# Refining a nanobody against a bacterial GIY-YIG protein

The target was a bacterial GIY-YIG domain-containing protein, possibly just one domain of it, and the binder was a nanobody (VHH). All structures and binding outcomes here were predicted by computer rather than measured.

Target sequence: MTWYFYVVQTVKGALYAGITTNVRRRYHEHVTGSRKAAKFLRANPPSKLVFKCRIGSRSLALKVEYRFKRLPKRSKEAIIRTGVLHFDRKSGEIQQ

Starting nanobody: QVQLVESGGGLVQAGGSLRLSCAASGFNSDFYIMHWYRQAPGKEREWVAAIISINGLTHYADSVKGRFTISRDNAKNTVYLQMNSLKPEDTAVYYCNVNFVDRYDENEDYWGQGTQVTVSA

Predicted starting complex, target first:
Amino acid sequence: MTWYFYVVQTVKGALYAGITTNVRRRYHEHVTGSRKAAKFLRANPPSKLVFKCRIGSRSLALKVEYRFKRLPKRSKEAIIRTGVLHFDRKSGEIQQ
Amino acid sequence: QVQLVESGGGLVQAGGSLRLSCAASGFNSDFYIMHWYRQAPGKEREWVAAIISINGLTHYADSVKGRFTISRDNAKNTVYLQMNSLKPEDTAVYYCNVNFVDRYDENEDYWGQGTQVTVSA
């Protein structure tokens, strides 16, 4: 099953990162405030999906998510603005 | 083509009320988030309220809770912002915005031109 990395921006501009096998389904769960929605996004309503990319394995997707969350905010914003995420296929290390 | 047109702005004294409308057209989806934002001169744009089309869930900024109510008329494709107990701090250009949940791959912000609200002391 192919895993994706995605980023949701909240109404106040905060960023929420996650992984899923189905971005459409997962984003719909967050927006509707369903019981499956992330606790953070129930308290901080989504505004829009700002980034999505195909990763591959769950293990690699988790590594990429971890690395992304540790980036400085301006680096996260640059990835979102350009729509480009470069990462090492073994370590999940985010390049540039 | 998605279009949003705000109306209902004006000049009102503190403590007064206004009702803003956002008339929407060109929607190809029934699953969207409608927002109101506002921007005062020299300030960053500030989120005010949101409503989710499919379940009617509403959200408000802390600064407007209890004073403002967002609502939607499904039949008219129109979203409203009822603004009560207005304060001079509410003076701003008010914008409506839509984001389509099931068309996120097309992923564009659609904005209206804005309507001016001025609250005199």

Residues are numbered sequentially along each chain, not by an antibody scheme.

The starting design lay across a target helix and the neighbouring strands. On the helix, the binder's Phe31, Ile33, Ile52, Ile54 and Val101 gathered around the target's His28, Val31 and Thr32, while its Asn55 hydrogen-bonded to the Thr32 backbone. CDR3 reached from the target's Arg24 to the strands, where the binder's Asp105 and Asp109 formed salt bridges with Lys52 and Lys48. Nearby, the binder's Trp47 and His59 rested on the target's loop residues Val11 and Pro45.

Each trial made replacements in the reference, meaning the best design up to that point, and was compared with it.

## Trial 1: I52V and D109T

In CDR2, Ile52 lay against the target's Val31, and in CDR3, Asp109 formed a salt bridge with the target's Lys48. Replacing both was predicted to strengthen binding, and this design became the reference.

Val52 kept the hydrophobic contact with one carbon fewer, and Thr109 hydrogen-bonded to Lys48, although the binder's Tyr104 lost its hold on the target's Val23 and Arg24. The salt bridge was evidently dispensable, but neither replacement can be credited alone.

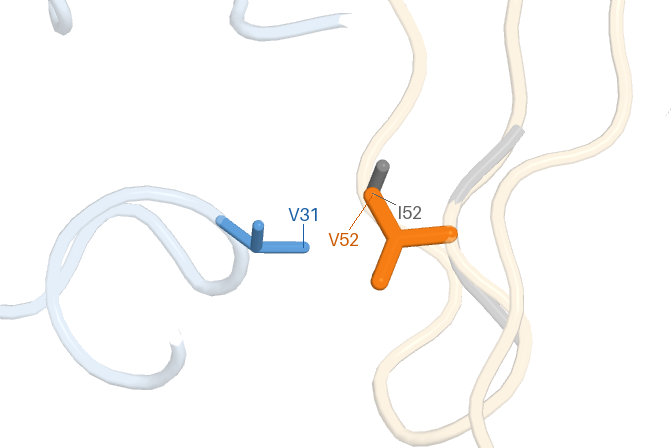
I52V beside the target's Val31, with the old side chain gray, the new one orange and target residues blue. Each close-up shows one of several predicted models, with close polar atoms joined by dashes; some don't hold up in repeat predictions, and the text doesn't count them.

## Trial 2: I33M and V52M

Ile33 in CDR1 and Val52 in CDR2 both touched the target's Val31. With methionine at each position, predicted binding was much weaker.

No reliable binding arrangement emerged. Long, flexible side chains may fit this spot less well than compact, branched ones, though either replacement could have been responsible.

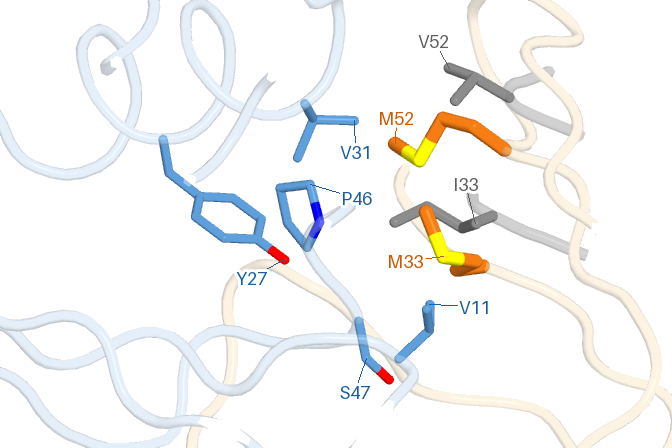
I33M and V52M with the target's Val11, Tyr27, Val31, Pro46 and Ser47.

## Trial 3: F31V

The ring of Phe31 in CDR1 covered the target's His28, Val31 and Thr32. The calculation strongly disfavored valine in its place.

The smaller side chain only grazed His28. In this reference, the lost coverage of the helix apparently went uncompensated.

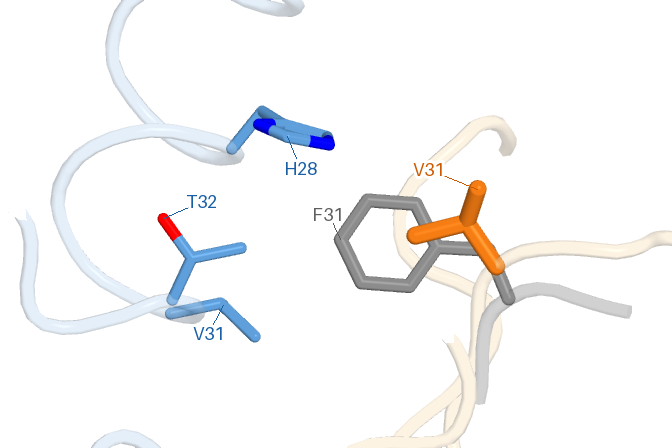
F31V with the target's His28, Val31 and Thr32.

## Trial 4: F31Q and V52A

These replacements changed Phe31, on the target's His28, Val31 and Thr32, and Val52, on the target's Val31. Together they were predicted to weaken binding greatly.

The nanobody could not be placed with confidence. Glutamine is polar and alanine very short, so the pair probably removed too much nonpolar surface from the helix contact.

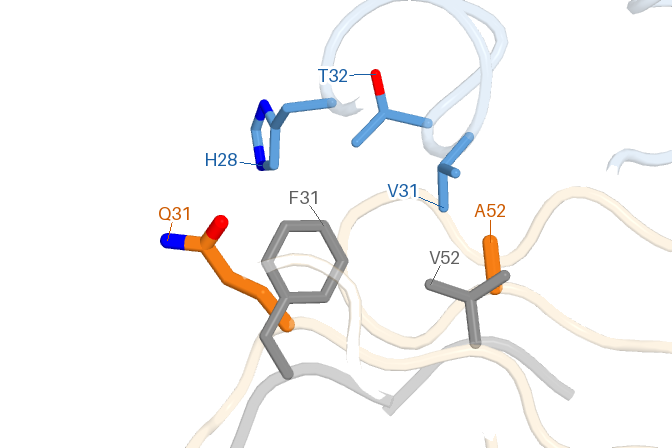
F31Q and V52A with the target's His28, Val31 and Thr32.

## Trial 5: T109I

Thr109 in CDR3 hydrogen-bonded to the target's Lys48. With isoleucine there, predicted binding was weaker.

Ile109 hardly reached the lysine, and a new hydrogen bond from the binder's Tyr104 to the target's Lys52 did not make up the difference. Aspartate and threonine both offer lysine an oxygen, and isoleucine's lack of one may explain the loss.

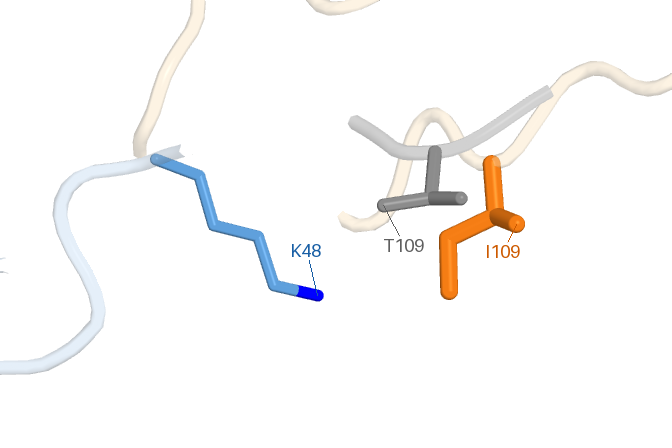
T109I beside the target's Lys48.

## Trial 6: I33V

Ile33 in CDR1 rested against the target's Val31. Shortening it to valine was favored by the calculation, and the replacement joined the reference.

Val33 preserved that contact, while the binder's Asp105 gained contact with the target's Val23 and a hydrogen bond to the Arg24 backbone. The smaller residue may have let the nanobody settle differently, benefiting CDR3.

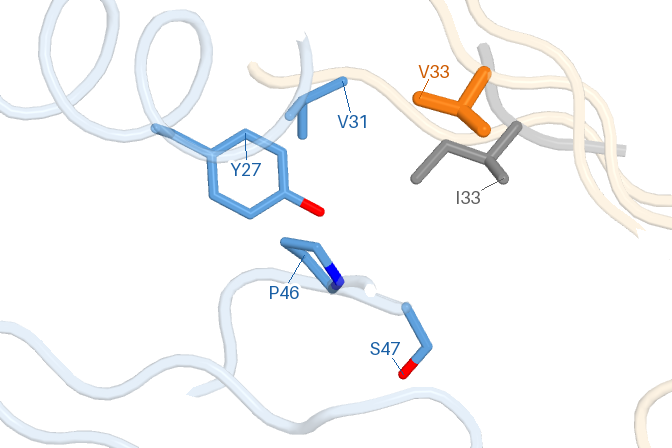
I33V with the target's Tyr27, Val31, Pro46 and Ser47.

## Trial 7: H35Q

His35 in CDR1 now made only glancing contact with the target's Val11, Pro46 and Ser47. Glutamine in this position was predicted to weaken binding sharply.

Gln35 still brushed Val11 and Ser47, so the contacts do not explain the size of the loss. The histidine ring may help support the binder's own loops.

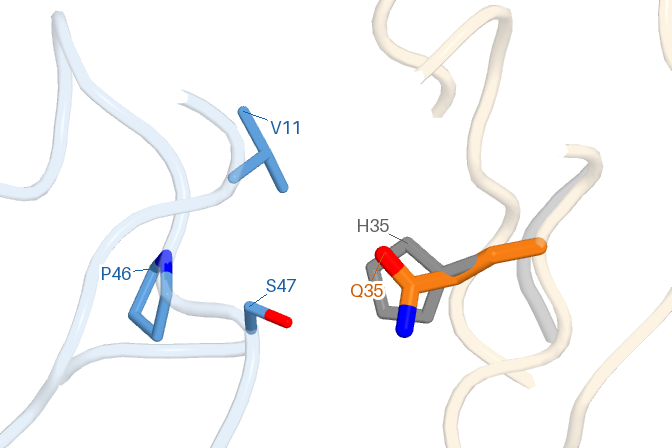
H35Q with the target's Val11, Pro46 and Ser47.

## Trial 8: N107F

Asn107 in CDR3 lay along the target's Lys48 and Leu49 and hydrogen-bonded to the Leu49 backbone. Predicted binding was far weaker with phenylalanine.

The ring touched the target's Leu49, Val50 and Lys52 but could not make that bond. The binder's Asn99 also lost a hydrogen bond to the target's Tyr27, and its Asp105 left Val23 and Arg24. The exposed strand backbone seems to need a polar partner more than a hydrophobic cover.

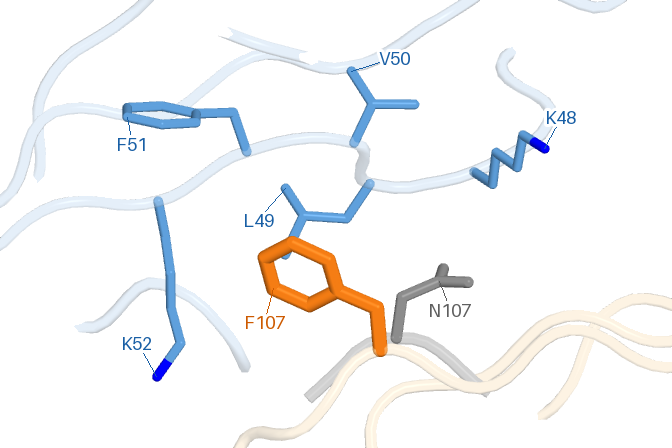
N107F along the target's Lys48, Leu49, Val50, Phe51 and Lys52.

## Trial 9: N99Y

Asn99 in CDR3 linked helix and strand, hydrogen-bonding to the target's Tyr27 and touching its Lys48. Tyrosine here was heavily disfavored by the calculation.

Tyr99 lay against both residues and bonded to the Leu49 backbone. However, the binder's Val101 shifted from the target's Arg24 toward His28 and Val31, and its Val33 lost contact with the target's Val31. The bulky ring probably displaced its neighbours.

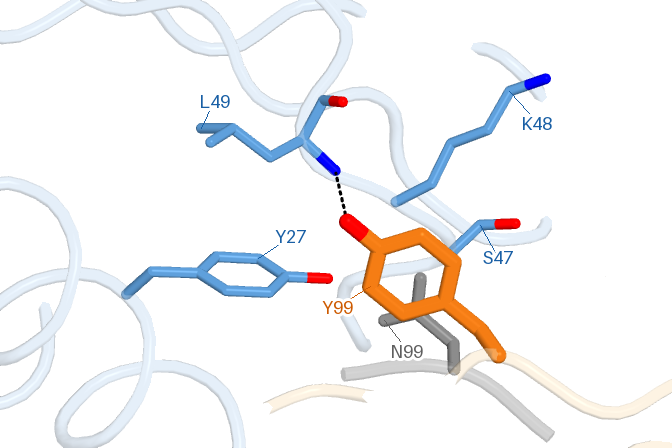
N99Y with the target's Tyr27, Ser47, Lys48 and Leu49.

## Trial 10: N55Q and N99L

Asn55 in CDR2 hydrogen-bonded to the target's Thr32 backbone, and Asn99 in CDR3 to the target's Tyr27. Replacing both asparagines made predicted binding much weaker.

The calculation found no convincing complex. Glutamine holds its amide farther out, and leucine has no polar group, so either bond may have been lost.

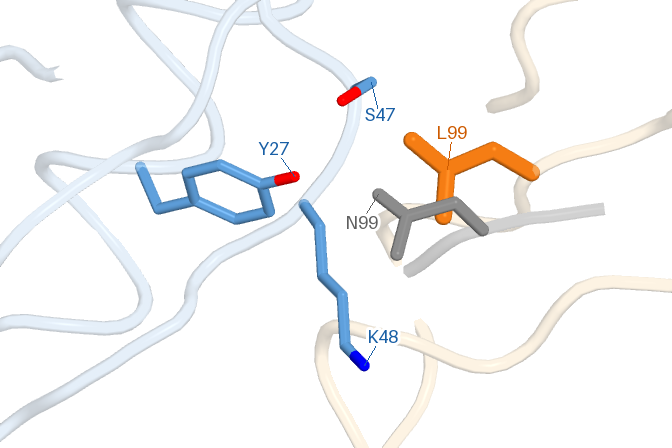
N99L with the target's Tyr27, Ser47 and Lys48.

## Trial 11: Y104K and E106K

In CDR3, Tyr104 skimmed the target's Lys52, and Glu106 formed a salt bridge with it. Lysine at both positions left predicted binding essentially unchanged, and the reference was retained.

Lys104 stayed marginal, and Lys106 had no persistent target contact. The binder's Asp105 took over the salt bridge with Lys52, which may explain why the charge reversal was tolerated.

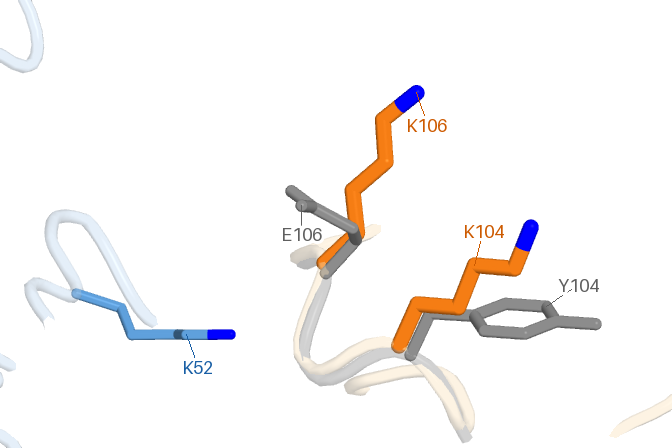
Y104K and E106K near the target's Lys52.

## Trial 12: F31V and D105G

Phe31 in CDR1 now touched the target's His28 and Thr32. Asp105 in CDR3 touched the target's Val23 and Lys52 and bonded to the Arg24 backbone. With both replaced, predicted binding was stronger, and the pair was carried into the reference.

The binder's new Val31 sat against His28, and the Gly105 backbone hydrogen-bonded to Lys52. Further hydrogen bonds joined the binder's Ser29 to Arg24 and its Val101 backbone to His28, while its Asn99 nestled against Tyr27.

F31V alone had been strongly disfavored in an earlier reference, so its effect appears to depend on context. Glycine's flexibility may have allowed a fit that suited the smaller residue, but D105G was never tested alone.

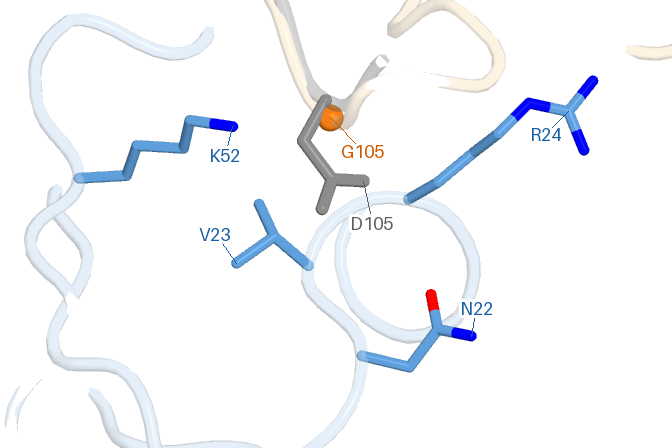
D105G with the target's Asn22, Val23, Arg24 and Lys52.

## Trial 13: G105K

Gly105 in CDR3 bonded through its backbone to the target's Lys52. Introducing lysine was predicted to weaken binding substantially.

Lys105 found no lasting partner, and the binder's Ser29 and Val101 lost hydrogen bonds to the target's Arg24. A positive charge near Arg24 and Lys52 may be unwelcome, and any side chain would also restrict the loop's backbone.

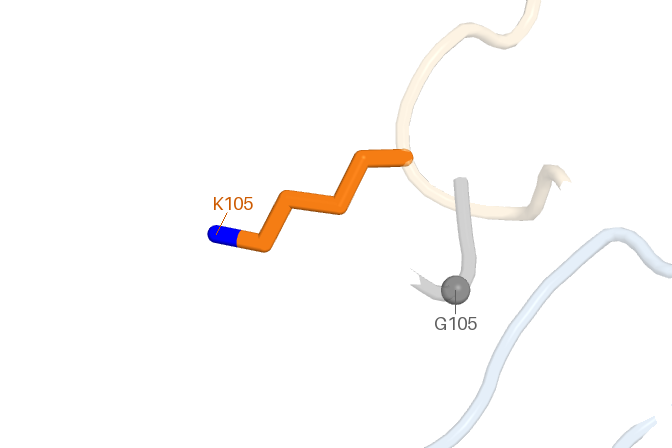
G105K, with the old binder laid onto the new pose and no target residue close enough to be drawn.

## Trial 14: V52T and D102Y

Val52 in CDR2 touched the target's Val31 and Thr32, and the backbone of Asp102 in CDR3 bonded to the target's Arg24. The calculation strongly disfavored the double replacement.

No trustworthy placement was obtained. Threonine brings a hydroxyl to a nonpolar contact, while tyrosine adds bulk and removes a negative charge near an arginine. Either could have mattered.

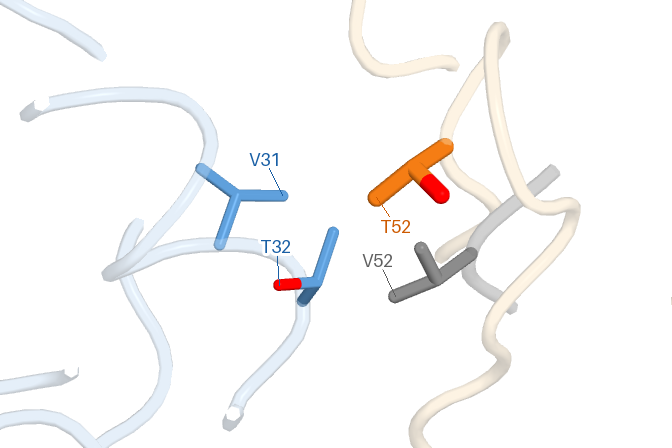
V52T with the target's Val31 and Thr32.

## Trial 15: V52N and N107M

Val52 in CDR2 lay on the target's Val31 and Thr32, and Asn107 in CDR3 bonded to the target's Leu49 backbone. After both were replaced, predicted binding was far weaker.

Asn52 exchanged packing for a hydrogen bond to the target's Val31 backbone, and Met107 spread over Leu49, Val50 and Phe51 without the old bond. The binder's Ser29 and Asn99 also lost their bonds to Arg24 and Tyr27. The result fits a preference for nonpolar at 52 and polar at 107, without separating the two.

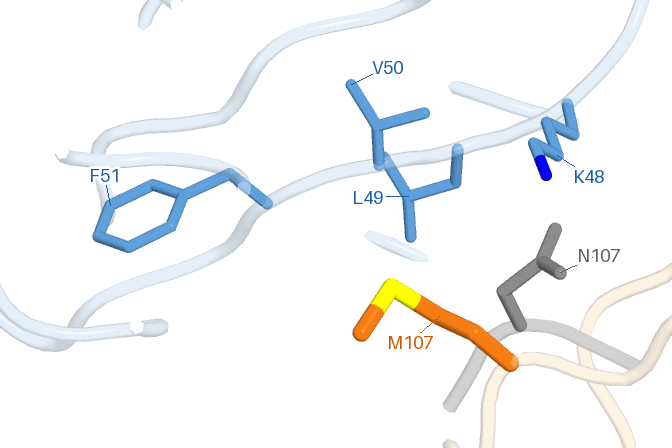
N107M along the target's Lys48, Leu49, Val50 and Phe51.

## Trial 16: L57F and N99G

Leu57 in CDR2 lightly touched the target's Val31, Thr32 and Gly33. Asn99 in CDR3 bonded to the target's Tyr27 and Ser47 backbone and touched Lys48. This pair of replacements was predicted to weaken binding greatly.

Phe57 remained peripheral, and Gly99 made no consistent contact. The binder's Ser29, Val101 and Gly105 also lost hydrogen bonds to the target. Losing the asparagine is the likelier cause, though it was not isolated.

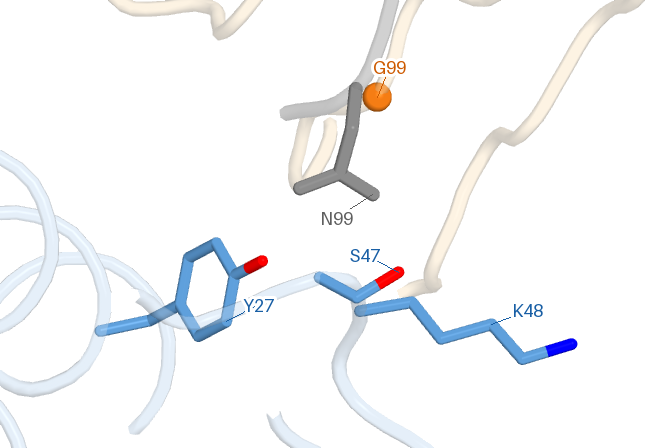
N99G with the target's Tyr27, Ser47 and Lys48.

## Trial 17: G105L

Gly105 in CDR3 met the target's Lys52 through a backbone hydrogen bond. With leucine instead, predicted binding was much weaker.

Leu105 kept that bond and added packing on the target's Arg24 and Lys52, but the binder's Val101 and Tyr104 lost backbone bonds to His28 and Lys52. Since lysine and leucine were both disfavored, bulk or reduced flexibility is a better shared explanation than charge.

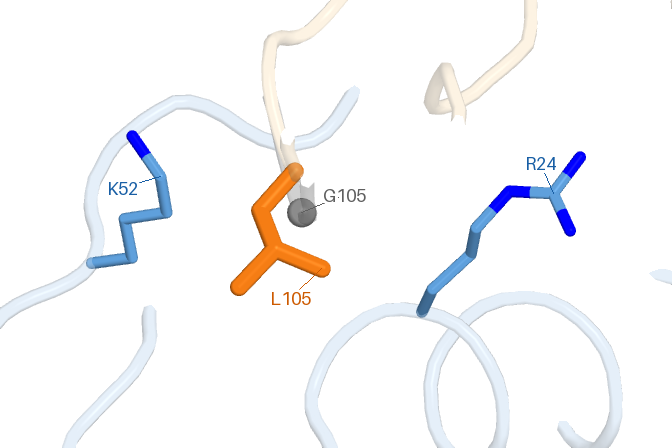
G105L with the target's Arg24 and Lys52.

## The final design

The best design overall came from trial 12 and carried F31V, I33V, I52V, D105G and D109T. Its predicted binding was much stronger than that of the start, and its interface was modelled with confidence.

Final nanobody: QVQLVESGGGLVQAGGSLRLSCAASGFNSDVYVMHWYRQAPGKEREWVAAIVSINGLTHYADSVKGRFTISRDNAKNTVYLQMNSLKPEDTAVYYCNVNFVDRYGENETYWGQGTQVTVSA

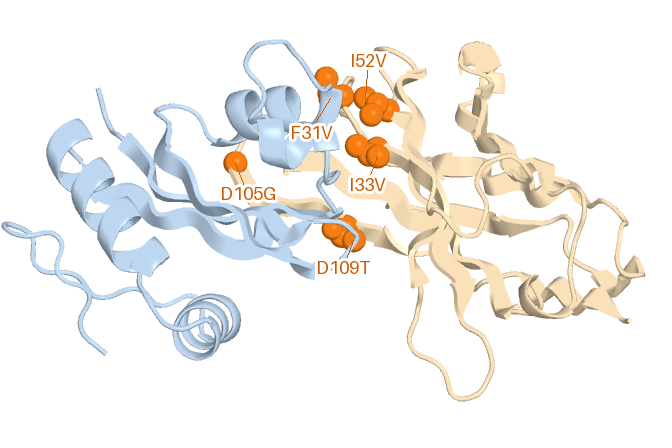
The whole final complex, with the target pale blue, the binder pale orange and side chains that differ from the start as orange spheres.

## What this target wants from a binder

On the helix, the predictions favor compact hydrophobic side chains, with valines at binder positions 33 and 52 against the target's Val31. Every other replacement of Val52 was disfavored, though always with a second change. Valine at binder position 31, on the target's His28, was favored only in a design that also had Gly105.

Around this patch, the favored design relied on polar contacts. The binder's Ser29 and Asp30 met the target's Arg24, and its Asn55 met the Thr32 backbone. Its Asn99 linked Tyr27 to Ser47, and its Asn107 bonded to the Leu49 backbone. Its Val101 lay against Arg24, Tyr27 and Leu49, while the CDR3 backbone bonded to Arg24, His28 and Lys52.

The predictions also favor keeping the binder's His35, glycine at 105 and a polar residue at 109, whereas positions 104 and 106 tolerated lysines in an earlier reference. They disfavor large side chains at 99, 105 and 107, which often made new contacts of their own but disrupted the surrounding hydrogen bonds.